# Reading a nanobody interface on NADH oxidase, substitution by substitution

The target is NADH oxidase from the Terrabacteria group (the chain shown may be one domain of it).

Target sequence: MGDCATVYDNARKDTSYIALASNAVRTGIVGAYNACGHELEGIGVQGSNGISIYGLHMVSTGLTLEKAKAAGYNAVETGFNDLQKPEFMKHDNYEVAIKIVFDKDSREILGAQMVSRDSAISMGIHMFSLAIQEHVTIEKLALTDLFFLPHFNKPYNYITMAALTAEK

Starting nanobody, the first reference, numbered sequentially along the chain: QVQLQESGGGLVQPGGSLRLSCAASGFTFSRSNMRWYRQAPGEEREFVAFITYDGLTTNYADSVKGRFTISRDNGKNTLYLQMNSLKPEDTAVYFCVASPSLTTLSWGQGTQVTVSS

Predicted starting complex, target first:
Amino acid sequence: MGDCATVYDNARKDTSYIALASNAVRTGIVGAYNACGHELEGIGVQGSNGISIYGLHMVSTGLTLEKAKAAGYNAVETGFNDLQKPEFMKHDNYEVAIKIVFDKDSREILGAQMVSRDSAISMGIHMFSLAIQEHVTIEKLALTDLFFLPHFNKPYNYITMAALTAEK
Amino acid sequence: QVQLQESGGGLVQPGGSLRLSCAASGFTFSRSNMRWYRQAPGEEREFVAFITYDGLTTNYADSVKGRFTISRDNGKNTLYLQMNSLKPEDTAVYFCVASPSLTTLSWGQGTQVTVSS
Repeated sequence: MGDCATVYDNARKDTSYIALASNAVRTGIVGAYNACGHELEGIGVQGSNGISIYGLHMVSTGLTLEKAKAAGYNAVETGFNDLQKPEFMKHDNYEVAIKIVFDKDSREILGAQMVSRDSAISMGIHMFSLAIQEHVTIEKLALTDLFFLPHFNKPYNYITMAALTAEK
Repeated sequence: QVQLQESGGGLVQPGGSLRLSCAASGFTFSRSNMRWYRQAPGEEREFVAFITYDGLTTNYADSVKGRFTISRDNGKNTLYLQMNSLKPEDTAVYFCVASPSLTTLSWGQGTQVTVSS
């Protein structure tokens, strides 16, 4: 794992050690395919990261607002804070804070960040990594069919609400 | 290396039409969203139009909506901008823009459009 990836031994001075392990695994997979004579077209690295400190989880993918502006996008941000589940669910029901970065011109999602004591946000951020890879717009996210069951989420969960409140 | 070459600019009278083309190479065109921007002398670059890699979603600046149409031909690796009902305020250098990676935008050299009596 990561032994073929020279990126890992050379450039890793990041303070988020856990957040860098997943990138090394992907780099190693691509390297192994290339060393075996296969050509694997790179999709690009969205910069997916996560950290957990005393039960608080923080996950991100893609560009922050500042990095998106530096890259030349007309970037803006939308966000929402809500409980993961309906208020009547008393167990394992934590607040989630979400921010979504998108290009105001193209409406493409460029990045996302989530913070919660609910570790399920780690899977939620992977949806955003795919959304960025596939050039999903903030409007398409708002219209995405997300299921509802009280043990998991609200009918209009924080993801949909953040997308619905995005600047036009 | 990404290469974007615009063509089809020129001098046109108000109310006229032009069709801009952008020949693309050096990246997977059919997987890249594309944009047109324009820049008048002494002004900032201005967004004109956007089209997704599959051509199914478009977005336009309010100043050109209803007059301009962005399209693409993935078989020819070419981006188009049909400009109708041209006005003097449309005078600018028009740039084809690609995003071959999330972190950068790649710009063509531009083609001059001049709308003048």

Every structure here is a model, and whether a change strengthens, weakens or preserves binding was also judged by computation, not measured.

## CDR1 and CDR2 over the Asp105–Glu108 loop

The first mutant is p.Asn33Ser + p.Phe50Ser + p.Thr103Pro, with one substitution in each CDR. Predicted binding is stronger than for the starting design, so this mutant becomes the reference. In CDR1, Asn33 hydrogen-bonds to the target's Glu108 and rests on Glu108 and His135; Ser33 keeps the hydrogen bond and the His135 contact. In CDR2, Phe50 lies against the target's Ser106 and Glu108, while Ser50 touches only Ser106. In CDR3, Thr103 grazes Leu63 and Ala71, and Pro103 sits more firmly on Leu63. Nearby, the binder's Arg35 gives up a salt bridge with Glu108 but gains contact with Tyr73, and the binder's Tyr53 picks up a hydrogen bond to Glu134. A small polar serine probably suits the polar surface at Ser106 and Glu108 better than a bulky phenylalanine, but the three changes came together and can't be ranked.

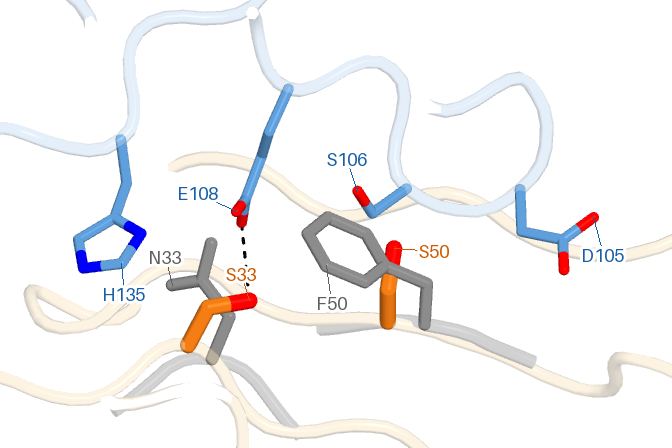
Close-up of p.Asn33Ser and p.Phe50Ser, with the old side chains in gray, the new ones in orange and the target's Asp105, Ser106, Glu108 and His135 in blue. In every panel, a dashed line is a polar contact in that particular model; some don't hold up in repeat predictions, and the text doesn't count them.

Next comes p.Asn59Arg + p.Thr104Asp, in CDR2 and CDR3. The pair is expected to reduce affinity, and the reference stays. Asn59 uses its side chain to hydrogen-bond to the backbone of the target's Asp105. Arg59 loses that bond, lies over Ser106 and Arg107, and forms a salt bridge with Glu139. At 104, the backbone hydrogen bond to the target's Tyr73 is present before and after. A likely cost is the positive charge that Arg59 brings close to the target's Arg107, which the new salt bridge doesn't appear to repay. Asp104 may contribute too.

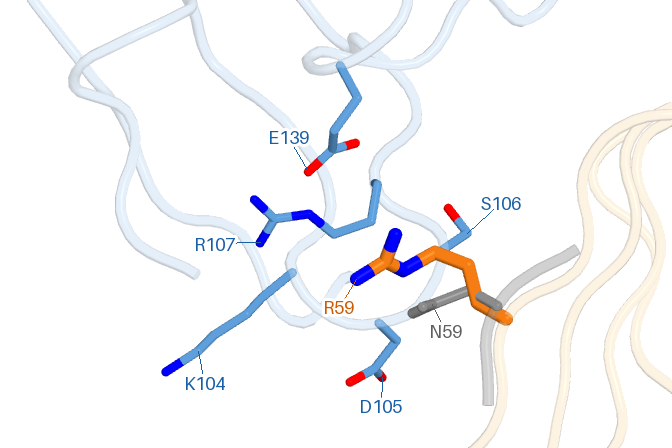
Close-up of p.Asn59Arg with the target's Lys104, Asp105, Ser106, Arg107 and Glu139.

## The CDR3 loop and its CDR1 neighbors

The mutant p.Leu102Arg changes a single residue in CDR3. It shows a predicted loss, so the reference is unchanged. Leu102 nestles among the target's Leu63, Tyr73, Leu110 and Ile132. Arg102 only brushes Leu63, Leu110 and Ile132, and the neighboring Thr104 loses its backbone hydrogen bond to Tyr73. The simplest inference is that a charged side chain is poorly suited to a largely nonpolar patch.

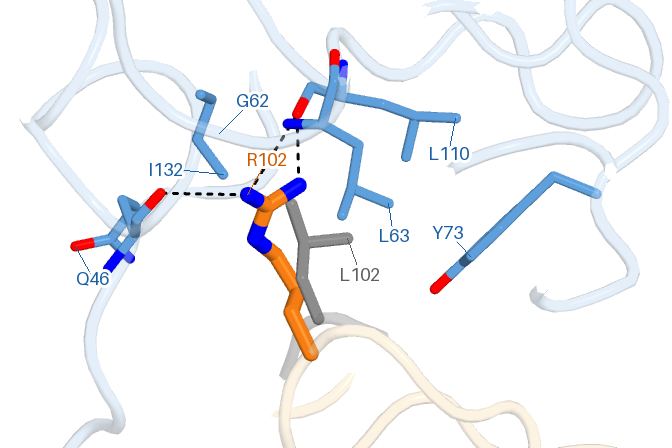
Close-up of p.Leu102Arg with the target's Gln46, Gly62, Leu63, Tyr73, Leu110 and Ile132.

The mutant p.Ser33Ala + p.Pro100Arg pairs a CDR1 change with a CDR3 change. It is predicted to be severely damaging, and the reference holds. In the reference, Ser33 hydrogen-bonds to the target's Glu108 and touches His135, whereas Pro100 has only a marginal contact with His135. The model finds no dependable placement for the mutant, so there are no new contacts to compare. Alanine's side chain can't hydrogen-bond, which may matter beside Glu108, but Arg100 could equally be responsible.

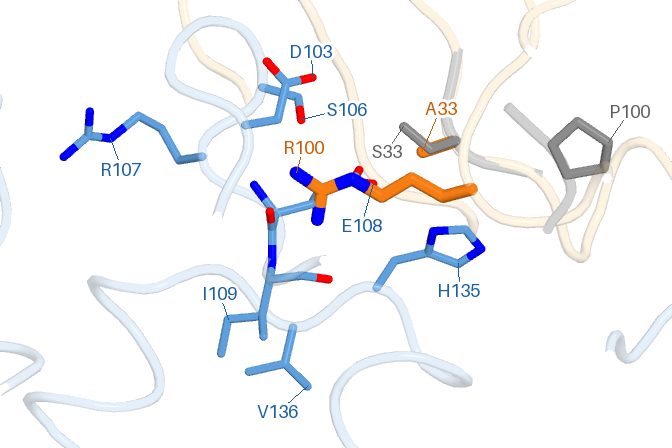
Close-up of p.Ser33Ala and p.Pro100Arg, with the mutant laid onto the earlier design's pose, and the target's Asp103, Ser106, Arg107, Glu108, Ile109, His135 and Val136.

Then p.Ser32Leu + p.Ser99His + p.Leu105Ile touches CDR1 once and CDR3 twice. A large drop in affinity is expected, and the reference remains. Ser32 has no steady contact with the target, Ser99 hydrogen-bonds to the target's Tyr73, and Leu105 lies against Gly72 and Tyr73. Again the predicted complex is too uncertain to read. Isoleucine is as nonpolar as leucine, so polarity doesn't explain the result at 105, and the contacts don't show which substitution does the harm.

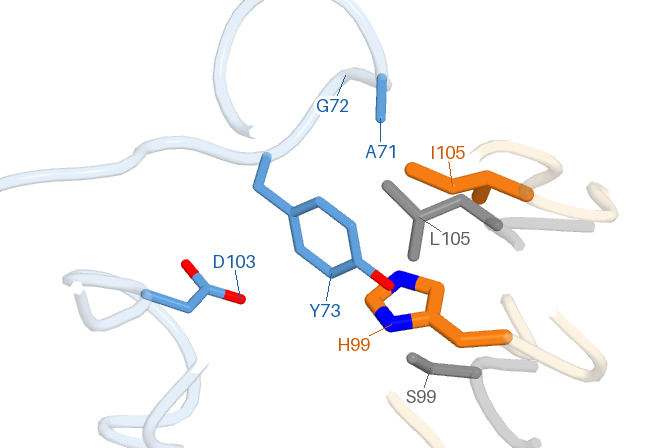
Close-up of p.Ser99His and p.Leu105Ile, with the mutant laid onto the earlier design's pose, and the target's Ala71, Gly72, Tyr73 and Asp103.

The mutant p.Thr28Trp + p.Thr57Ser + p.Leu105Glu spans all three CDRs. Predicted binding is far weaker, and the reference is kept. Thr28 makes no steady contact beforehand, Thr57 hydrogen-bonds to the target's Lys140, and Leu105 covers Gly72 and Tyr73. No trustworthy arrangement emerges for the mutant. Ser57 retains a hydroxyl group, so it looks the mildest of the three changes; a charged Glu105 in place of a nonpolar leucine is a plausible problem, though not an isolated one.

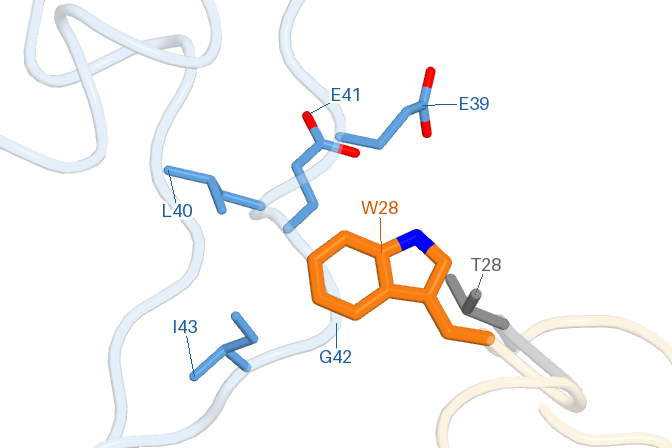
Close-up of p.Thr28Trp, with the mutant laid onto the earlier design's pose, and the target's Glu39, Leu40, Glu41, Gly42 and Ile43.

With p.Leu105Pro, that CDR3 position changes alone. The substitution is expected to hurt badly, and the reference doesn't move. The starting point is the same contact between Leu105 and the target's Gly72 and Tyr73, and once more the modeled complex can't be trusted in detail. Here the loss belongs to position 105 itself. Proline is smaller and more rigid than leucine, so it may both fill the site less well and restrict the loop.

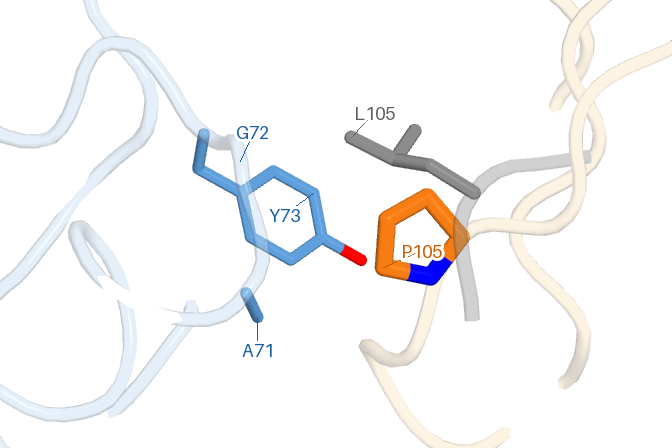
Close-up of p.Leu105Pro with the target's Ala71, Gly72 and Tyr73.

The mutant p.Ser33Lys + p.Asn59Gln returns to CDR1 and CDR2. It is predicted to be highly damaging, leaving the reference in place. Ser33 bonds to the target's Glu108 and touches His135; Asn59 bonds to the backbone of Asp105. The mutant yields no reliable pose. A positive lysine near Glu108 might look attractive on charge alone, and glutamine keeps asparagine's amide group. Both new side chains are longer, however, and crowding is a tentative explanation that the contacts can't confirm.

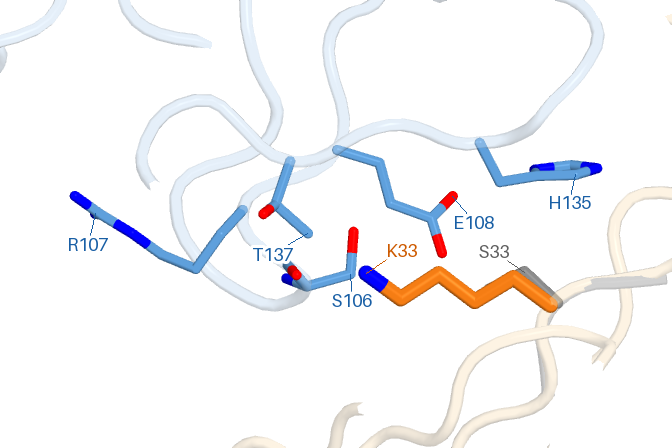
Close-up of p.Ser33Lys, with the mutant laid onto the earlier design's pose, and the target's Ser106, Arg107, Glu108, His135 and Thr137.

In p.Pro103Tyr, one CDR3 residue changes. The substitution is expected to enhance affinity, and this mutant is the new reference. Pro103 rests on the target's Leu63. Tyr103 keeps that contact and adds a side-chain hydrogen bond to the backbone of Val45. Leu102 shifts its contacts as well, gaining Gly62 and a backbone hydrogen bond to Tyr73 while no longer resting on Tyr73. Ser99 and Thr104 lose their hydrogen bonds to Tyr73. The gain may come from a longer side chain with a polar end, which reaches past Leu63 to Val45.

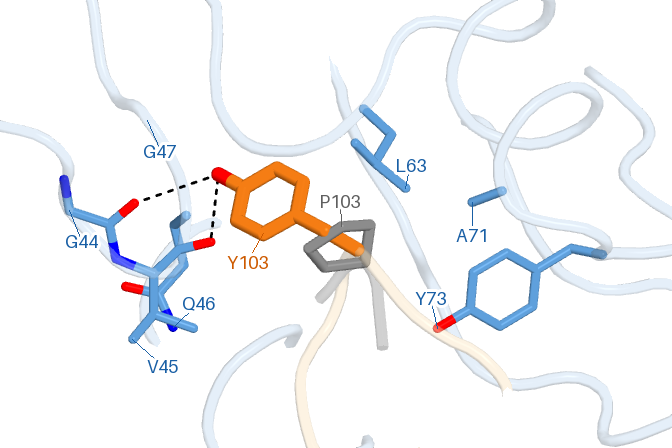
Close-up of p.Pro103Tyr with the target's Gly44, Val45, Gln46, Gly47, Leu63, Ala71 and Tyr73.

## Where CDR2 and CDR3 meet His135 and Tyr73

The mutant p.Tyr53Asp + p.Ser99Gln + p.Leu102Phe combines one CDR2 change with two in CDR3. Predicted affinity is about the same, so the reference is retained. Tyr53 hydrogen-bonds to the target's Glu134 and lies on Glu134 and His135; Asp53 keeps only His135. Ser99 merely grazes Tyr73, while Gln99 hydrogen-bonds to both Tyr73 and His135. Phe102 preserves all of Leu102's listed contacts. Gains and losses may be cancelling out, but this mutant alone can't assign them.

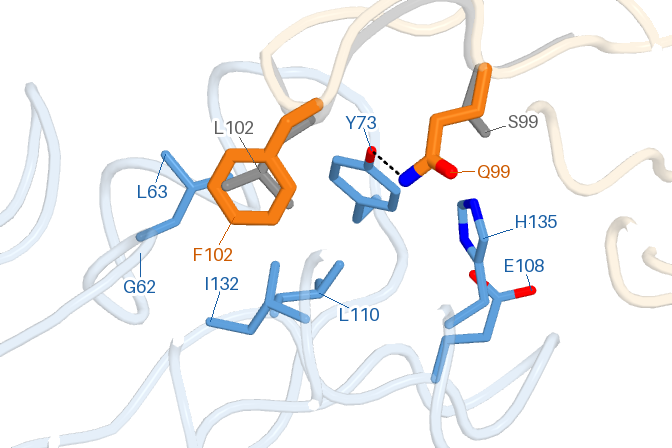
Close-up of p.Ser99Gln and p.Leu102Phe with the target's Gly62, Leu63, Tyr73, Glu108, Leu110, Ile132 and His135.

Now p.Leu102Phe is made by itself. Predicted binding is weaker, and the reference stands. Phe102 still contacts the target's Leu63, Leu110 and Ile132 and keeps the backbone hydrogen bond to Tyr73, but it loses Leu102's contact with Gly62. Phenylalanine is nonpolar too, so the likelier issue is its larger, aromatic shape. The change in contacts is small, and it explains the result only in part.

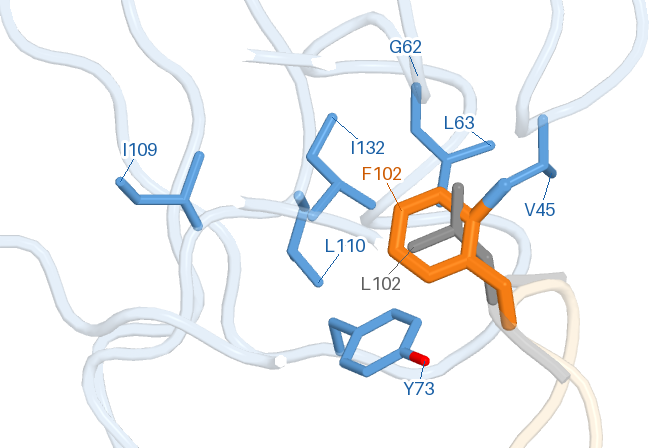
Close-up of p.Leu102Phe with the target's Val45, Gly62, Leu63, Tyr73, Ile109, Leu110 and Ile132.

The mutant p.Ser33Asn + p.Arg35Asn + p.Ser50Thr alters two CDR1 positions and one in CDR2. It carries a large predicted loss, and the reference is unchanged. Ser33 hydrogen-bonds to the target's Glu108, Arg35 forms a salt bridge with Asp103 and a hydrogen bond to Ser106, and Ser50 touches Ser106. The mutant's placement is too doubtful to interpret. Neutral Asn35 can't replace a salt bridge to Asp103, which makes it a strong suspect, but the other two changes aren't cleared.

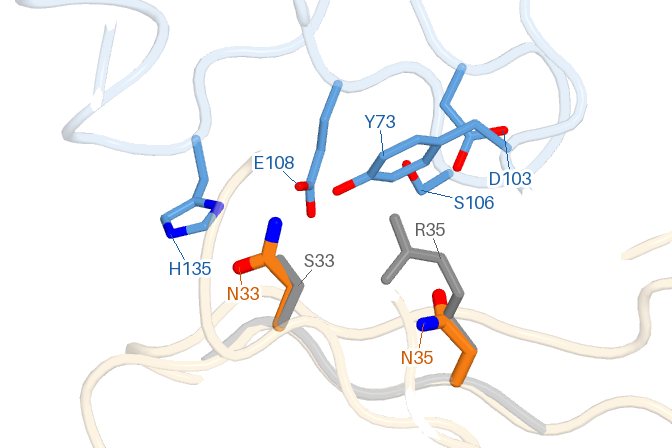
Close-up of p.Ser33Asn and p.Arg35Asn, with the mutant laid onto the earlier design's pose, and the target's Tyr73, Asp103, Ser106, Glu108 and His135.

Another triple, p.Asn59Tyr + p.Ser101Asn + p.Thr104Ser, covers CDR2 and CDR3. It is expected to hurt, so the reference carries on. Asn59's side-chain bond to the backbone of the target's Asp105 disappears, and Tyr59 lies over Ser106 and Arg107 instead. Ser50 now bonds to Asp105's backbone, and Asn101 gains a backbone hydrogen bond to Tyr73. Against that, Tyr53 loses its bond to Glu134, Thr57 its bond to Lys140, and Leu102 its contact with Gly62. Ser104 grazes the target much as Thr104 does. The lost polar contacts plausibly outweigh the new ones, without singling out one substitution.

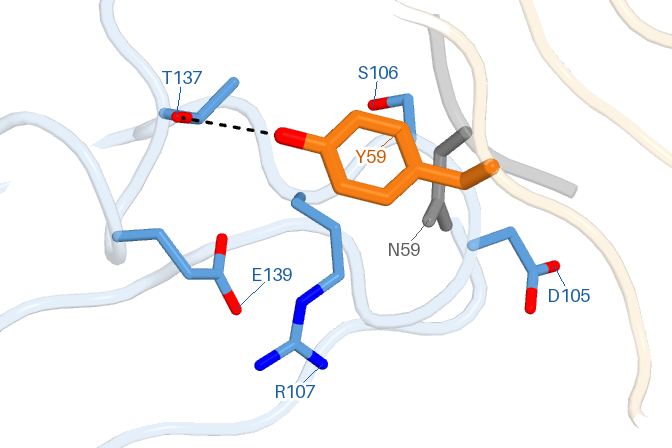
Close-up of p.Asn59Tyr with the target's Asp105, Ser106, Arg107, Thr137 and Glu139.

The mutant p.Tyr53Asp + p.Ser99Gln keeps Leu102 as it is. The pair is predicted to be advantageous, and it becomes the reference. Asp53 gives up Tyr53's contacts with the target's Glu134 but stays against His135. Gln99 hydrogen-bonds to Tyr73 and rests on it, where Ser99 barely reached. The longer polar glutamine offers a reasonable explanation; Asp53's own share is unclear. The same pair with Phe102 showed no gain, which fits the predicted cost of Phe102 alone.

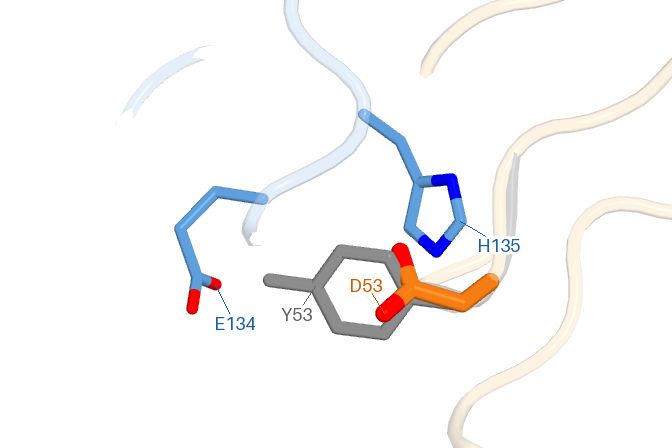
Close-up of p.Tyr53Asp, with the old binder laid onto the new pose, and the target's Glu134 and His135.

The mutant p.Ser32Asn + p.Asp53Glu + p.Tyr103Asp changes one residue in each CDR. Affinity is expected to fall, and the reference stays put. Residue 32 grazes the target's His135 before and after. Glu53 still touches His135 but brings its negative charge close to Glu134. Asp103 loses the bond to Val45's backbone and has only faint contact with Leu63 and Ala71. Repulsion at 53 and a short, charged side chain beside Leu63 could both contribute.

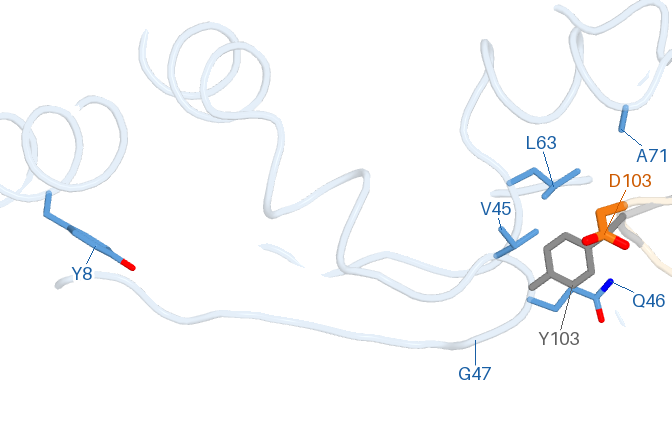
Close-up of p.Tyr103Asp with the target's Tyr8, Val45, Gln46, Gly47, Leu63 and Ala71.

In p.Tyr103Gln, the CDR3 position changes alone. The substitution is predicted to be tolerated, with affinity about the same, and the reference is retained. Tyr103's hydrogen bond to the backbone of the target's Val45 and its firm contact with Leu63 give way to light touches on Val45, Leu63 and Ala71. Glutamine is also fairly long and polar, which may be enough here. The bond to Val45 doesn't appear essential.

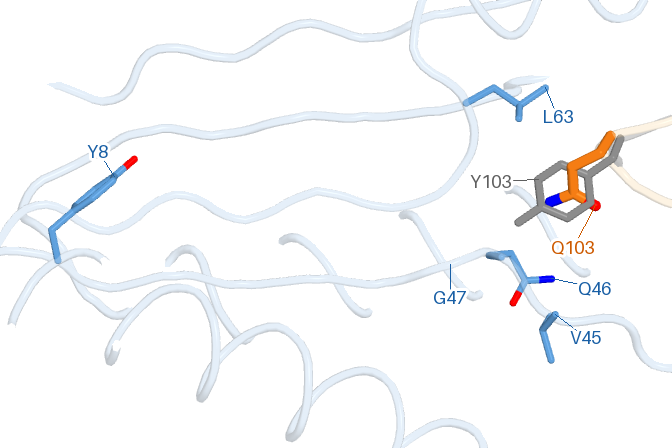
Close-up of p.Tyr103Gln with the target's Tyr8, Val45, Gln46, Gly47 and Leu63.

The mutant p.Ser33Ala + p.Asp53Ser removes polar groups from CDR1 and CDR2. Predicted binding is much weaker, and the reference remains. Ala33 loses the hydrogen bond to the target's Glu108, Ser53 has no steady contact, and the whole pose shifts. Arg31 loses its salt bridge with Glu134 and its backbone hydrogen bond to His135. Arg35 regains a salt bridge with Glu108 but drops its bond to Ser106, while Ser50 bonds to Glu108 and Phe47 moves onto Ser106. The new contacts evidently don't compensate in the prediction; which substitution starts the shift is unknown.

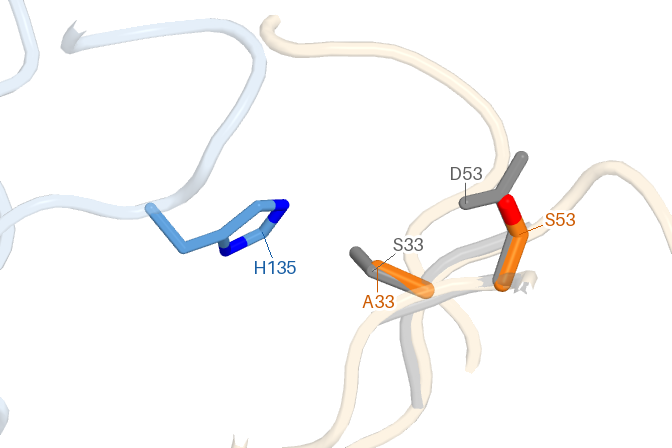
Close-up of p.Ser33Ala and p.Asp53Ser, with the old binder laid onto the new pose, and the target's His135.

The best design overall is therefore the p.Tyr53Asp + p.Ser99Gln mutant. Relative to the starting nanobody it carries p.Asn33Ser + p.Phe50Ser + p.Tyr53Asp + p.Ser99Gln + p.Thr103Tyr, and its predicted improvement is large.

Final design: QVQLQESGGGLVQPGGSLRLSCAASGFTFSRSSMRWYRQAPGEEREFVASITDDGLTTNYADSVKGRFTISRDNGKNTLYLQMNSLKPEDTAVYFCVAQPSLYTLSWGQGTQVTVSS

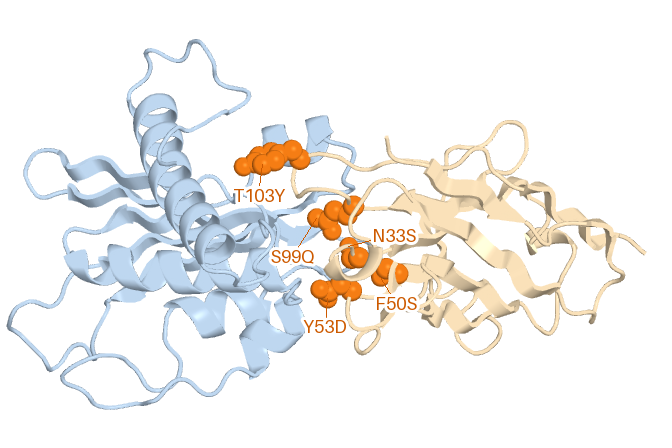
The whole final complex, with the target in pale blue, the binder in pale orange and the side chains that differ from the start as orange spheres.

## What this target wants from a binder

The predictions favor a polar, charge-matched CDR1 and CDR2 beside a nonpolar CDR3 contact. In the final model, Arg31 pairs with the target's Glu134 and Arg35 with Asp103, so positive side chains make sense at both positions, although neither was tested alone. Small, polar Ser33 is favored near Glu108: alanine, lysine and asparagine all appeared in much weaker mutants, always with other changes. Ser50 suits the polar ground at Ser106, again without an isolated test.

At 59, asparagine is the cautious choice for reaching Asp105's backbone. Arginine, glutamine and tyrosine all came with predicted losses, but never alone. Thr57, which bonds to Lys140, is worth keeping on its contacts. At 53, aspartate does well alongside Gln99, while glutamate risks repulsion from Glu134.

In CDR3, the evidence is clearest for Leu102: both arginine and phenylalanine, each tested alone, are predicted to weaken binding. Leu105 also looks demanding, with proline alone very costly and isoleucine and glutamate found only in poor combinations. Position 103 is more forgiving. Tyrosine is predicted to beat proline and glutamine to match tyrosine, whereas aspartate appeared in a weaker mutant. A longer polar side chain at 99, such as glutamine, seems useful against Tyr73.

What to avoid, then, is charge in the Leu63–Leu110–Ile132 patch, positive charge near Arg107, extra negative charge pressed toward Glu134, and the loss of Arg35's partners.